Designing a minibinder against a Trichosporon asahii enoyl-CoA hydratase/isomerase

A phenylalanine on a beta strand was the landmark of this site on the enoyl-CoA hydratase/isomerase from Trichosporon asahii var. asahii. Around it lay a methionine, a leucine and several acidic side chains. The starting binder was a 79-residue miniprotein that approached through its strands and loops. All structures and binding effects described here came from computation rather than experiment.

Target sequence: MPEHVRVAQTDDEVWMVFMNSEPNNQLTAEFIGQLNGALDNVEQQWKDAGSKGGALVITSQIPKSFSAGIAEADSKDTKFINEVFEPLKTRLLTYPLVTIAAINGDALGAGFLLALLCDHRTIHSSKGTYSLQDAVLGHSIPDILKVMMKDAKAAEDTAGGKVWSTDDLYDAGLVEEVIDNGGMNLGMLGERSGEIAAEKGEASADGKHGKSKLQKFKDVLSKVKGKL

Starting binder: SRPKSVLFFDKDGKSVYVLRKRRDDDGDPVVNLYEATDDGEPEYIIDSSDEDEVYDVLSSLVDPESYNIRDFIIRLFER

The two are predicted to dock like this:
């Protein structure tokens, strides 16, 4: 089986997950399975280290692509969405470590949603494309975006398929830093994202981050159910 | 104290190597090099204060046209 995901601890409280499913990190069932496995491995290592502050960085080894999202056929398959994609979404929303998406290239559809579901984002200065496009990923997505993006206008535009540029994301406060290292590899993006992750992870004391995220997720679901 | 971790690919873009700088009991820089894995257990390659050893290992792992390894080693071993 090809390895699509690799994991490394890069600092005492920072773990990195490296996506490498050619050609563009399309979110297949196999790839999502390996992503979930990586998330479980990192959480276990974090627990073994005492459940102190901690951060996880998700990034891509595929040049110019963070993730192309879910294939059209799978996006129309209710079983795939509910049984494969939804658990990953929930896992990220409730993850006990601080999460950072280090966006190295294009993030499309569910691929962009992955980045938005993280607590924070860093981005390479390349001129990639970032959009949910017209992906239908669940009726709760607009409300989740409002919580995660902390900007109702940005959340509405994104849910409507807005195509973001790197500059737009930075100007909207959606990325922590634009990283320019000339030419694309994991070097400077990974290193700087790890430094930011360490700072964010230290601010999130020993497991309280996960409880706070879970409470926010429950609150969003309660509001949505009350209006449905 | 810089860099703490440096990530790079081999020639095929398949492996991810991590360099962490630490200091020994005397305050001298030591470089720990390991590879990221699918199960999260690092494959340790070196833990060395020897610039020539680190240079030789890195030269076997990365494309020298993609990196200036010598300059990188100098920065890693600055006190």

Every edit was made in the binder, and each candidate was compared with the incumbent, the best design up to that point.

The first candidate combined Ser5Thr with Asp38Glu and was predicted to strengthen binding. On the binder's first strand, Thr5 kept serine's hydrogen bond to the backbone of target Thr10 and added packing there, plausibly through its extra methyl group. Loop residue 38 remained acidic and close to target Glu3. Neither edit was tested alone, and both entered the incumbent.

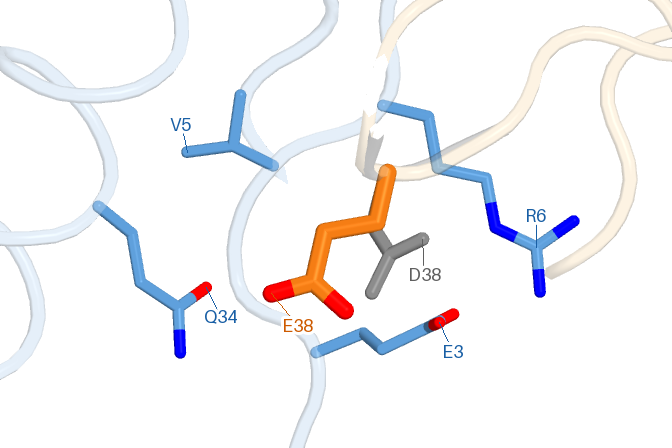
Asp38Glu near target Glu3, Val5, Arg6 and Gln34, with the old side chain gray, the new one orange and target residues blue. These views use one predicted model apiece and draw its polar contacts as dashes; a bond that most other predictions lack is treated as absent in the text.

Leu7Tyr with Phe9Leu was predicted to weaken binding severely. Binder Leu7 had rested against target Phe18 and Gly190, with a backbone hydrogen bond to Glu191, while Phe9 had touched target Gln61 and Leu186. The candidate had no reliable docked arrangement, so its contacts could not say which edit was responsible.

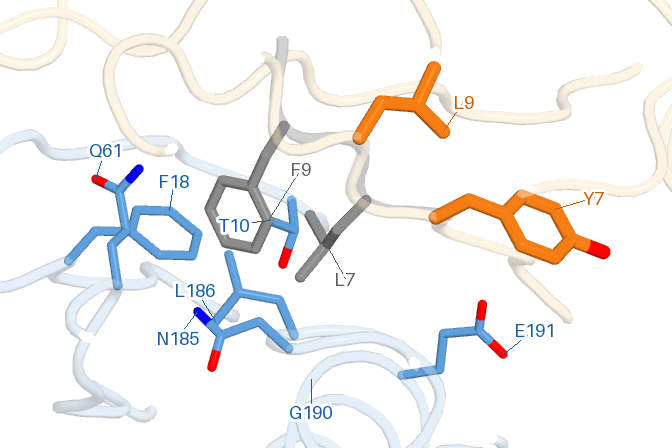
Leu7Tyr and Phe9Leu beside target Phe18, Gln61, Leu186, Gly190 and Glu191.

Arg20Glu brought a large predicted weakening. From the binder's second strand, the arginine had lain against target Thr10 and formed salt bridges with Asp11 and Asp12. The model could not place the variant with confidence, probably because a negative charge now faced those aspartates.

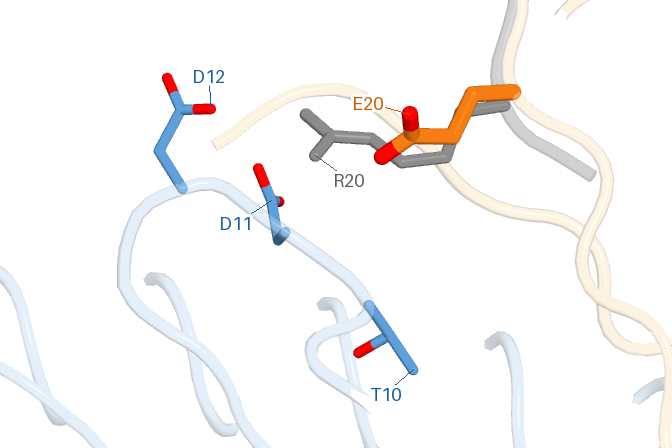
Arg20Glu laid onto the earlier design's pose, with target Thr10, Asp11 and Asp12.

For Leu7Met, the prediction was much weaker binding. Methionine still reached target Phe18 and Gly190 and added Met16, but the backbone hydrogen bond to Glu191 disappeared, as did one between binder Gly40 and target Gln45. Hydrophobicity alone seemed insufficient here, and leucine's branched shape may have helped seat the strand.

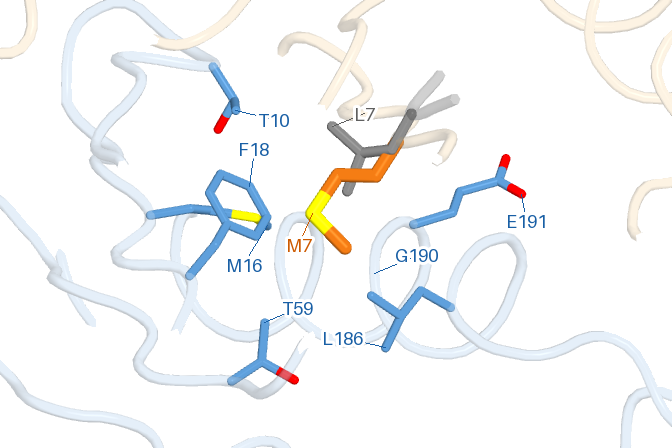
Leu7Met among target Met16, Phe18, Gly190 and Glu191.

Glu38Leu was predicted to strengthen binding and joined the incumbent. The glutamate had put a negative charge next to target Glu3. Leucine kept contact with that residue and also packed against target Val5 and Gln34, so the gain probably reflected both relieved repulsion and better nonpolar coverage.

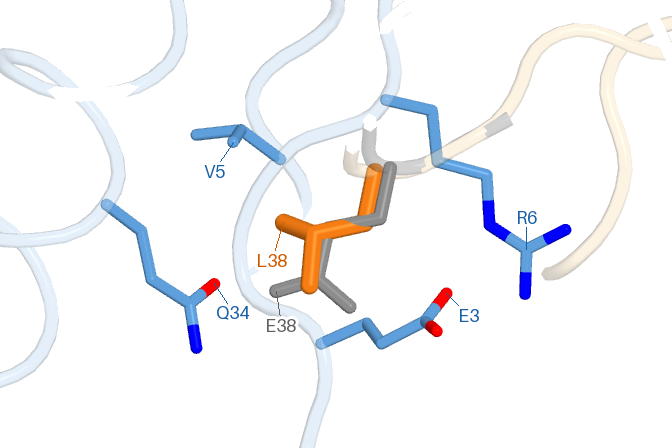
Glu38Leu with target Glu3, Val5, Arg6 and Gln34.

Predicted binding weakened with Tyr34Ile. On the binder's third strand, tyrosine had hydrogen-bonded to the backbone of target Gln9, which the shorter isoleucine, lacking a hydroxyl, only grazed. Binder Arg20 also lost its salt bridge to target Asp11. The site appeared to need tyrosine's reach and polar tip.

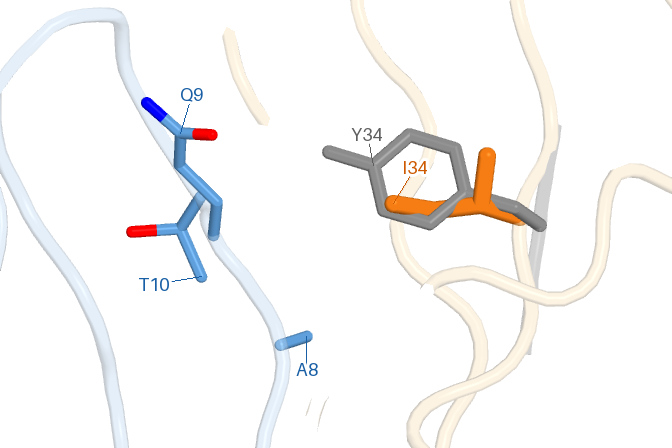
Tyr34Ile beside target Ala8, Gln9 and Thr10.

Together, Phe9Met and Val18Ile were predicted to strengthen binding. Binder Met9 retained target Gln61 and Leu186 and traded Gly187 for Asn185. On the second strand, binder Ile18 extended valine's contact with target Thr10 to Ala8. Elsewhere, binder Val16 reached target Leu186 and binder Arg75 paired with Glu191, although Leu7 left target Phe18. A closer nonpolar fit was a plausible cause, but the credit could not be divided. Both edits were carried forward.

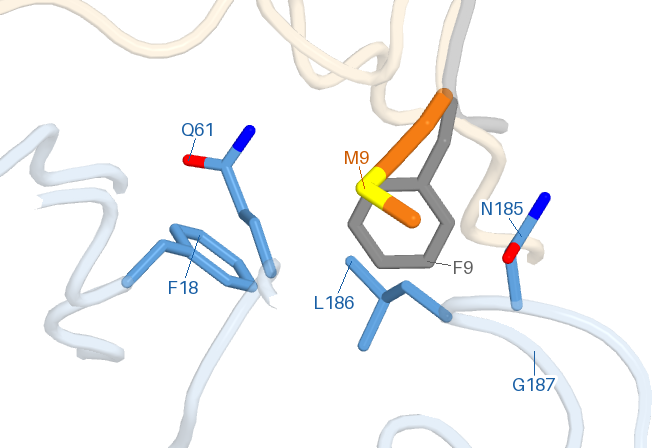
Phe9Met near target Gln61, Asn185, Leu186 and Gly187.

The pairing of Val16Thr and Glu41Tyr was predicted to weaken binding sharply. Binder Val16 had packed against target Phe18, Gln61 and Leu186. Threonine kept Phe18 and hydrogen-bonded to Gln61 but lost Leu186, and the binder's Gly13 and Lys14 lost their backbone hydrogen bonds to the target. Binder Tyr41 settled against target Gln45, which glutamate had hardly reached. A hydroxyl at position 16 may have disturbed the neighbouring loop, though that edit was not isolated.

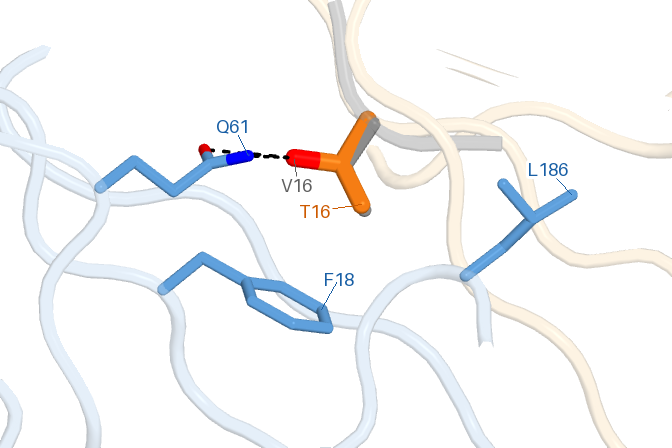
Val16Thr against target Phe18, Gln61 and Leu186.

Leu7Tyr with Arg75Ile also left predicted binding far weaker. Binder Tyr7 spread beyond leucine's partners to target Thr10, Phe18 and Leu186, yet lost the backbone hydrogen bond to Glu191. On the binder's second helix, Ile75 gave up arginine's salt bridge to Glu191 and found no stable replacement. Broader packing had not guaranteed a better design.

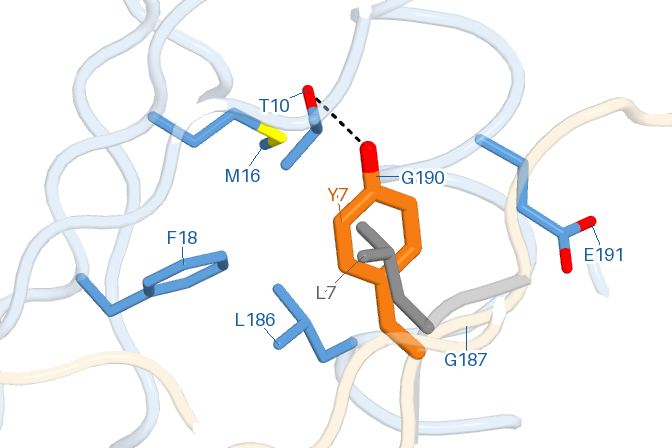
Leu7Tyr among target Thr10, Met16, Phe18, Leu186, Gly190 and Glu191.

Val6Phe left predicted binding essentially unchanged, so the incumbent stayed. The ring packed against target Glu191, which valine had only brushed, while binder Arg75 lost its salt bridge to that same residue. The gain and loss may have cancelled.

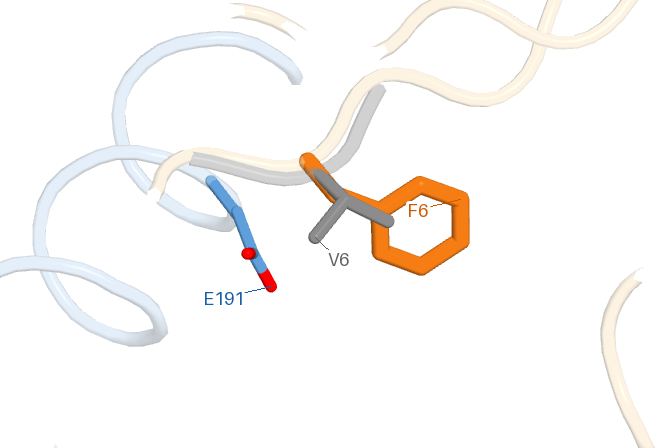
Val6Phe beside target Glu191.

Ala36Leu was predicted to weaken binding greatly. This binder loop alanine had nestled against target Arg6 and Phe18, and the leucine variant gave no dependable pose. The likeliest reading was that there was little room for more than a methyl group.

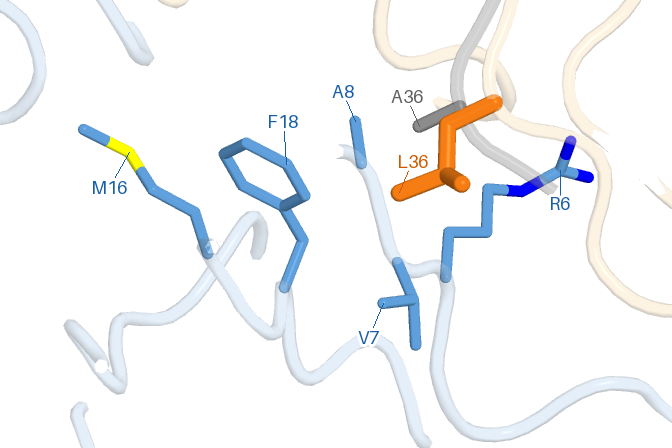
Ala36Leu laid onto the earlier design's pose, near target Arg6, Val7, Ala8 and Phe18.

Weaker binding was predicted for Tyr67Val. The tyrosine had reached from a binder loop to hydrogen-bond with the backbone of target Leu186. Valine, short and nonpolar, made no lasting contact, and the salt bridge from binder Arg75 vanished too. As at position 34, a long side chain with a hydroxyl seemed to matter.

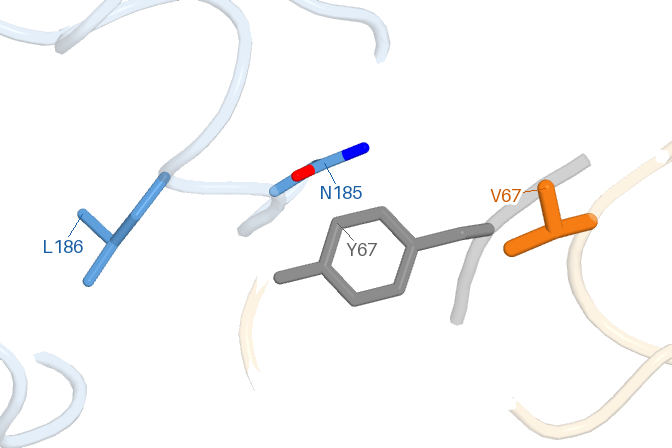
Tyr67Val near target Asn185 and Leu186.

Glu65Phe plus Arg75Phe was predicted to weaken binding. Binder Glu65 had only skimmed target Met184 from a loop, while Arg75 had paired with target Glu191. Neither ring found a steady partner, so the candidate apparently surrendered a charge pair without compensation.

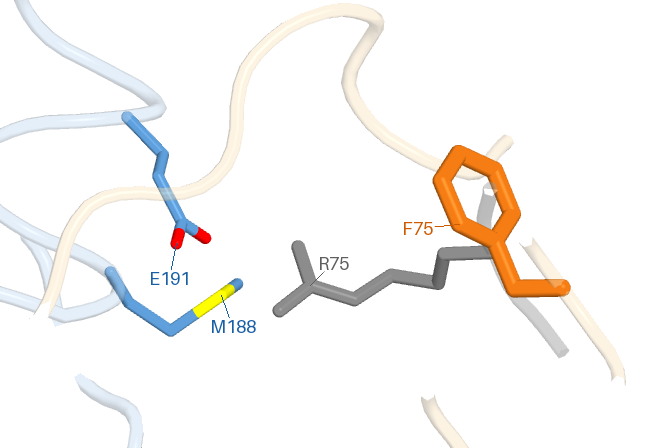
Arg75Phe with target Met188 and Glu191.

With Leu7Arg and Ala36Phe, predicted binding weakened drastically. Binder Leu7 had lain against target Met16, Gly190 and Glu191, and Ala36 against Arg6 and Phe18. No trustworthy pose emerged. Charge in leucine's largely nonpolar seat or crowding at position 36 could each have been responsible.

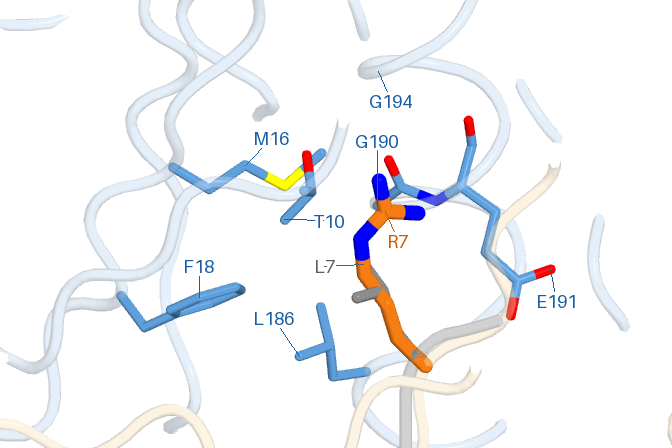
Leu7Arg laid onto the earlier design's pose, with target Met16, Phe18, Gly190 and Glu191.

Thr37Asp was predicted to weaken binding substantially. This loop position kept its backbone-to-backbone hydrogen bond with target Val7, but binder Ala36 lost target Arg6, and binder Leu38 lost target Val5. The loop may have shifted, although the contacts did not fully explain so large a drop.

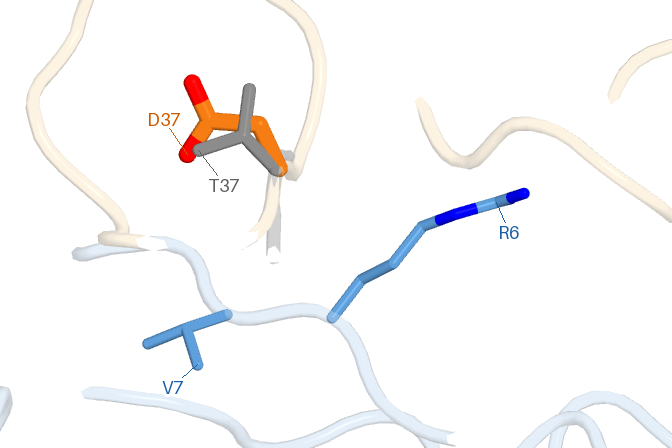
Thr37Asp beside target Arg6 and Val7.

Leu7His with Leu38Val produced a steep predicted weakening. Binder His7 touched only target Phe18, abandoning Met16, Gly190 and Glu191. The shorter Val38 kept target Glu3 but lost Val5 and Gln34, and the binder's Gly13 and Lys14 let go of target Gln61. Both edits removed packing, so either could have contributed.

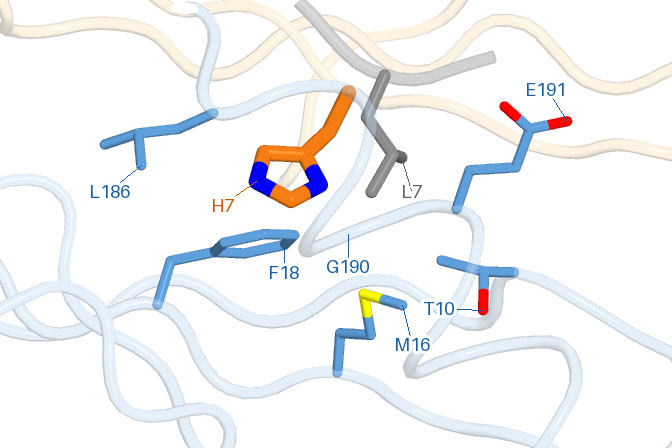
Leu7His among target Met16, Phe18, Gly190 and Glu191.

The best design overall carried Ser5Thr, Phe9Met, Val18Ile and Asp38Leu, the last reached by way of glutamate. It was predicted to bind far more strongly than the start, with a confidently modelled interface.

Final binder: SRPKTVLFMDKDGKSVYILRKRRDDDGDPVVNLYEATLDGEPEYIIDSSDEDEVYDVLSSLVDPESYNIRDFIIRLFER

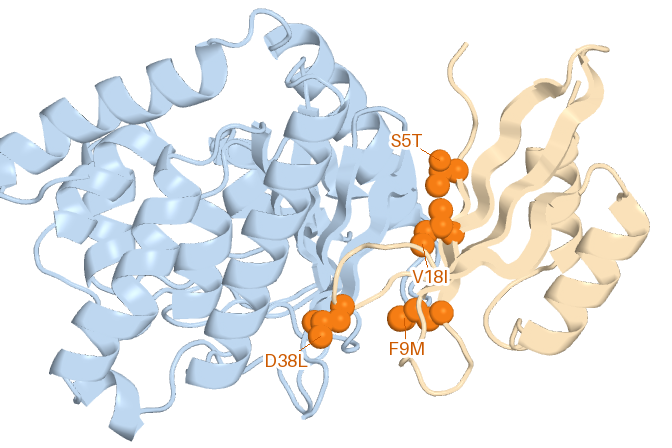
The whole final complex, with the target pale blue, the binder pale orange and side chains that differ from the start shown as orange spheres.

The predictions favored closely fitted nonpolar side chains on the binder: leucine at 7 against target Met16 and Gly190, valine at 16 and a small alanine at 36 beside target Phe18, and leucine at 38 by target Glu3 and Val5. Met9 and Ile18 were favored as a pair, while Thr5 had support only alongside another edit. On the polar side, they favored binder Arg20 facing target Asp11 and Asp12, Tyr34 and Tyr67 reaching the target backbone, and threonine at 37. Arg75 opposite target Glu191 had weaker support, since it was never edited alone.

The changes the predictions advised against were acids at binder positions 20, 37 and 38, bulk at 36, and loss of either tyrosine's reach and hydroxyl. Every candidate that replaced Leu7 fared much worse, even when the new side chain touched more of the target.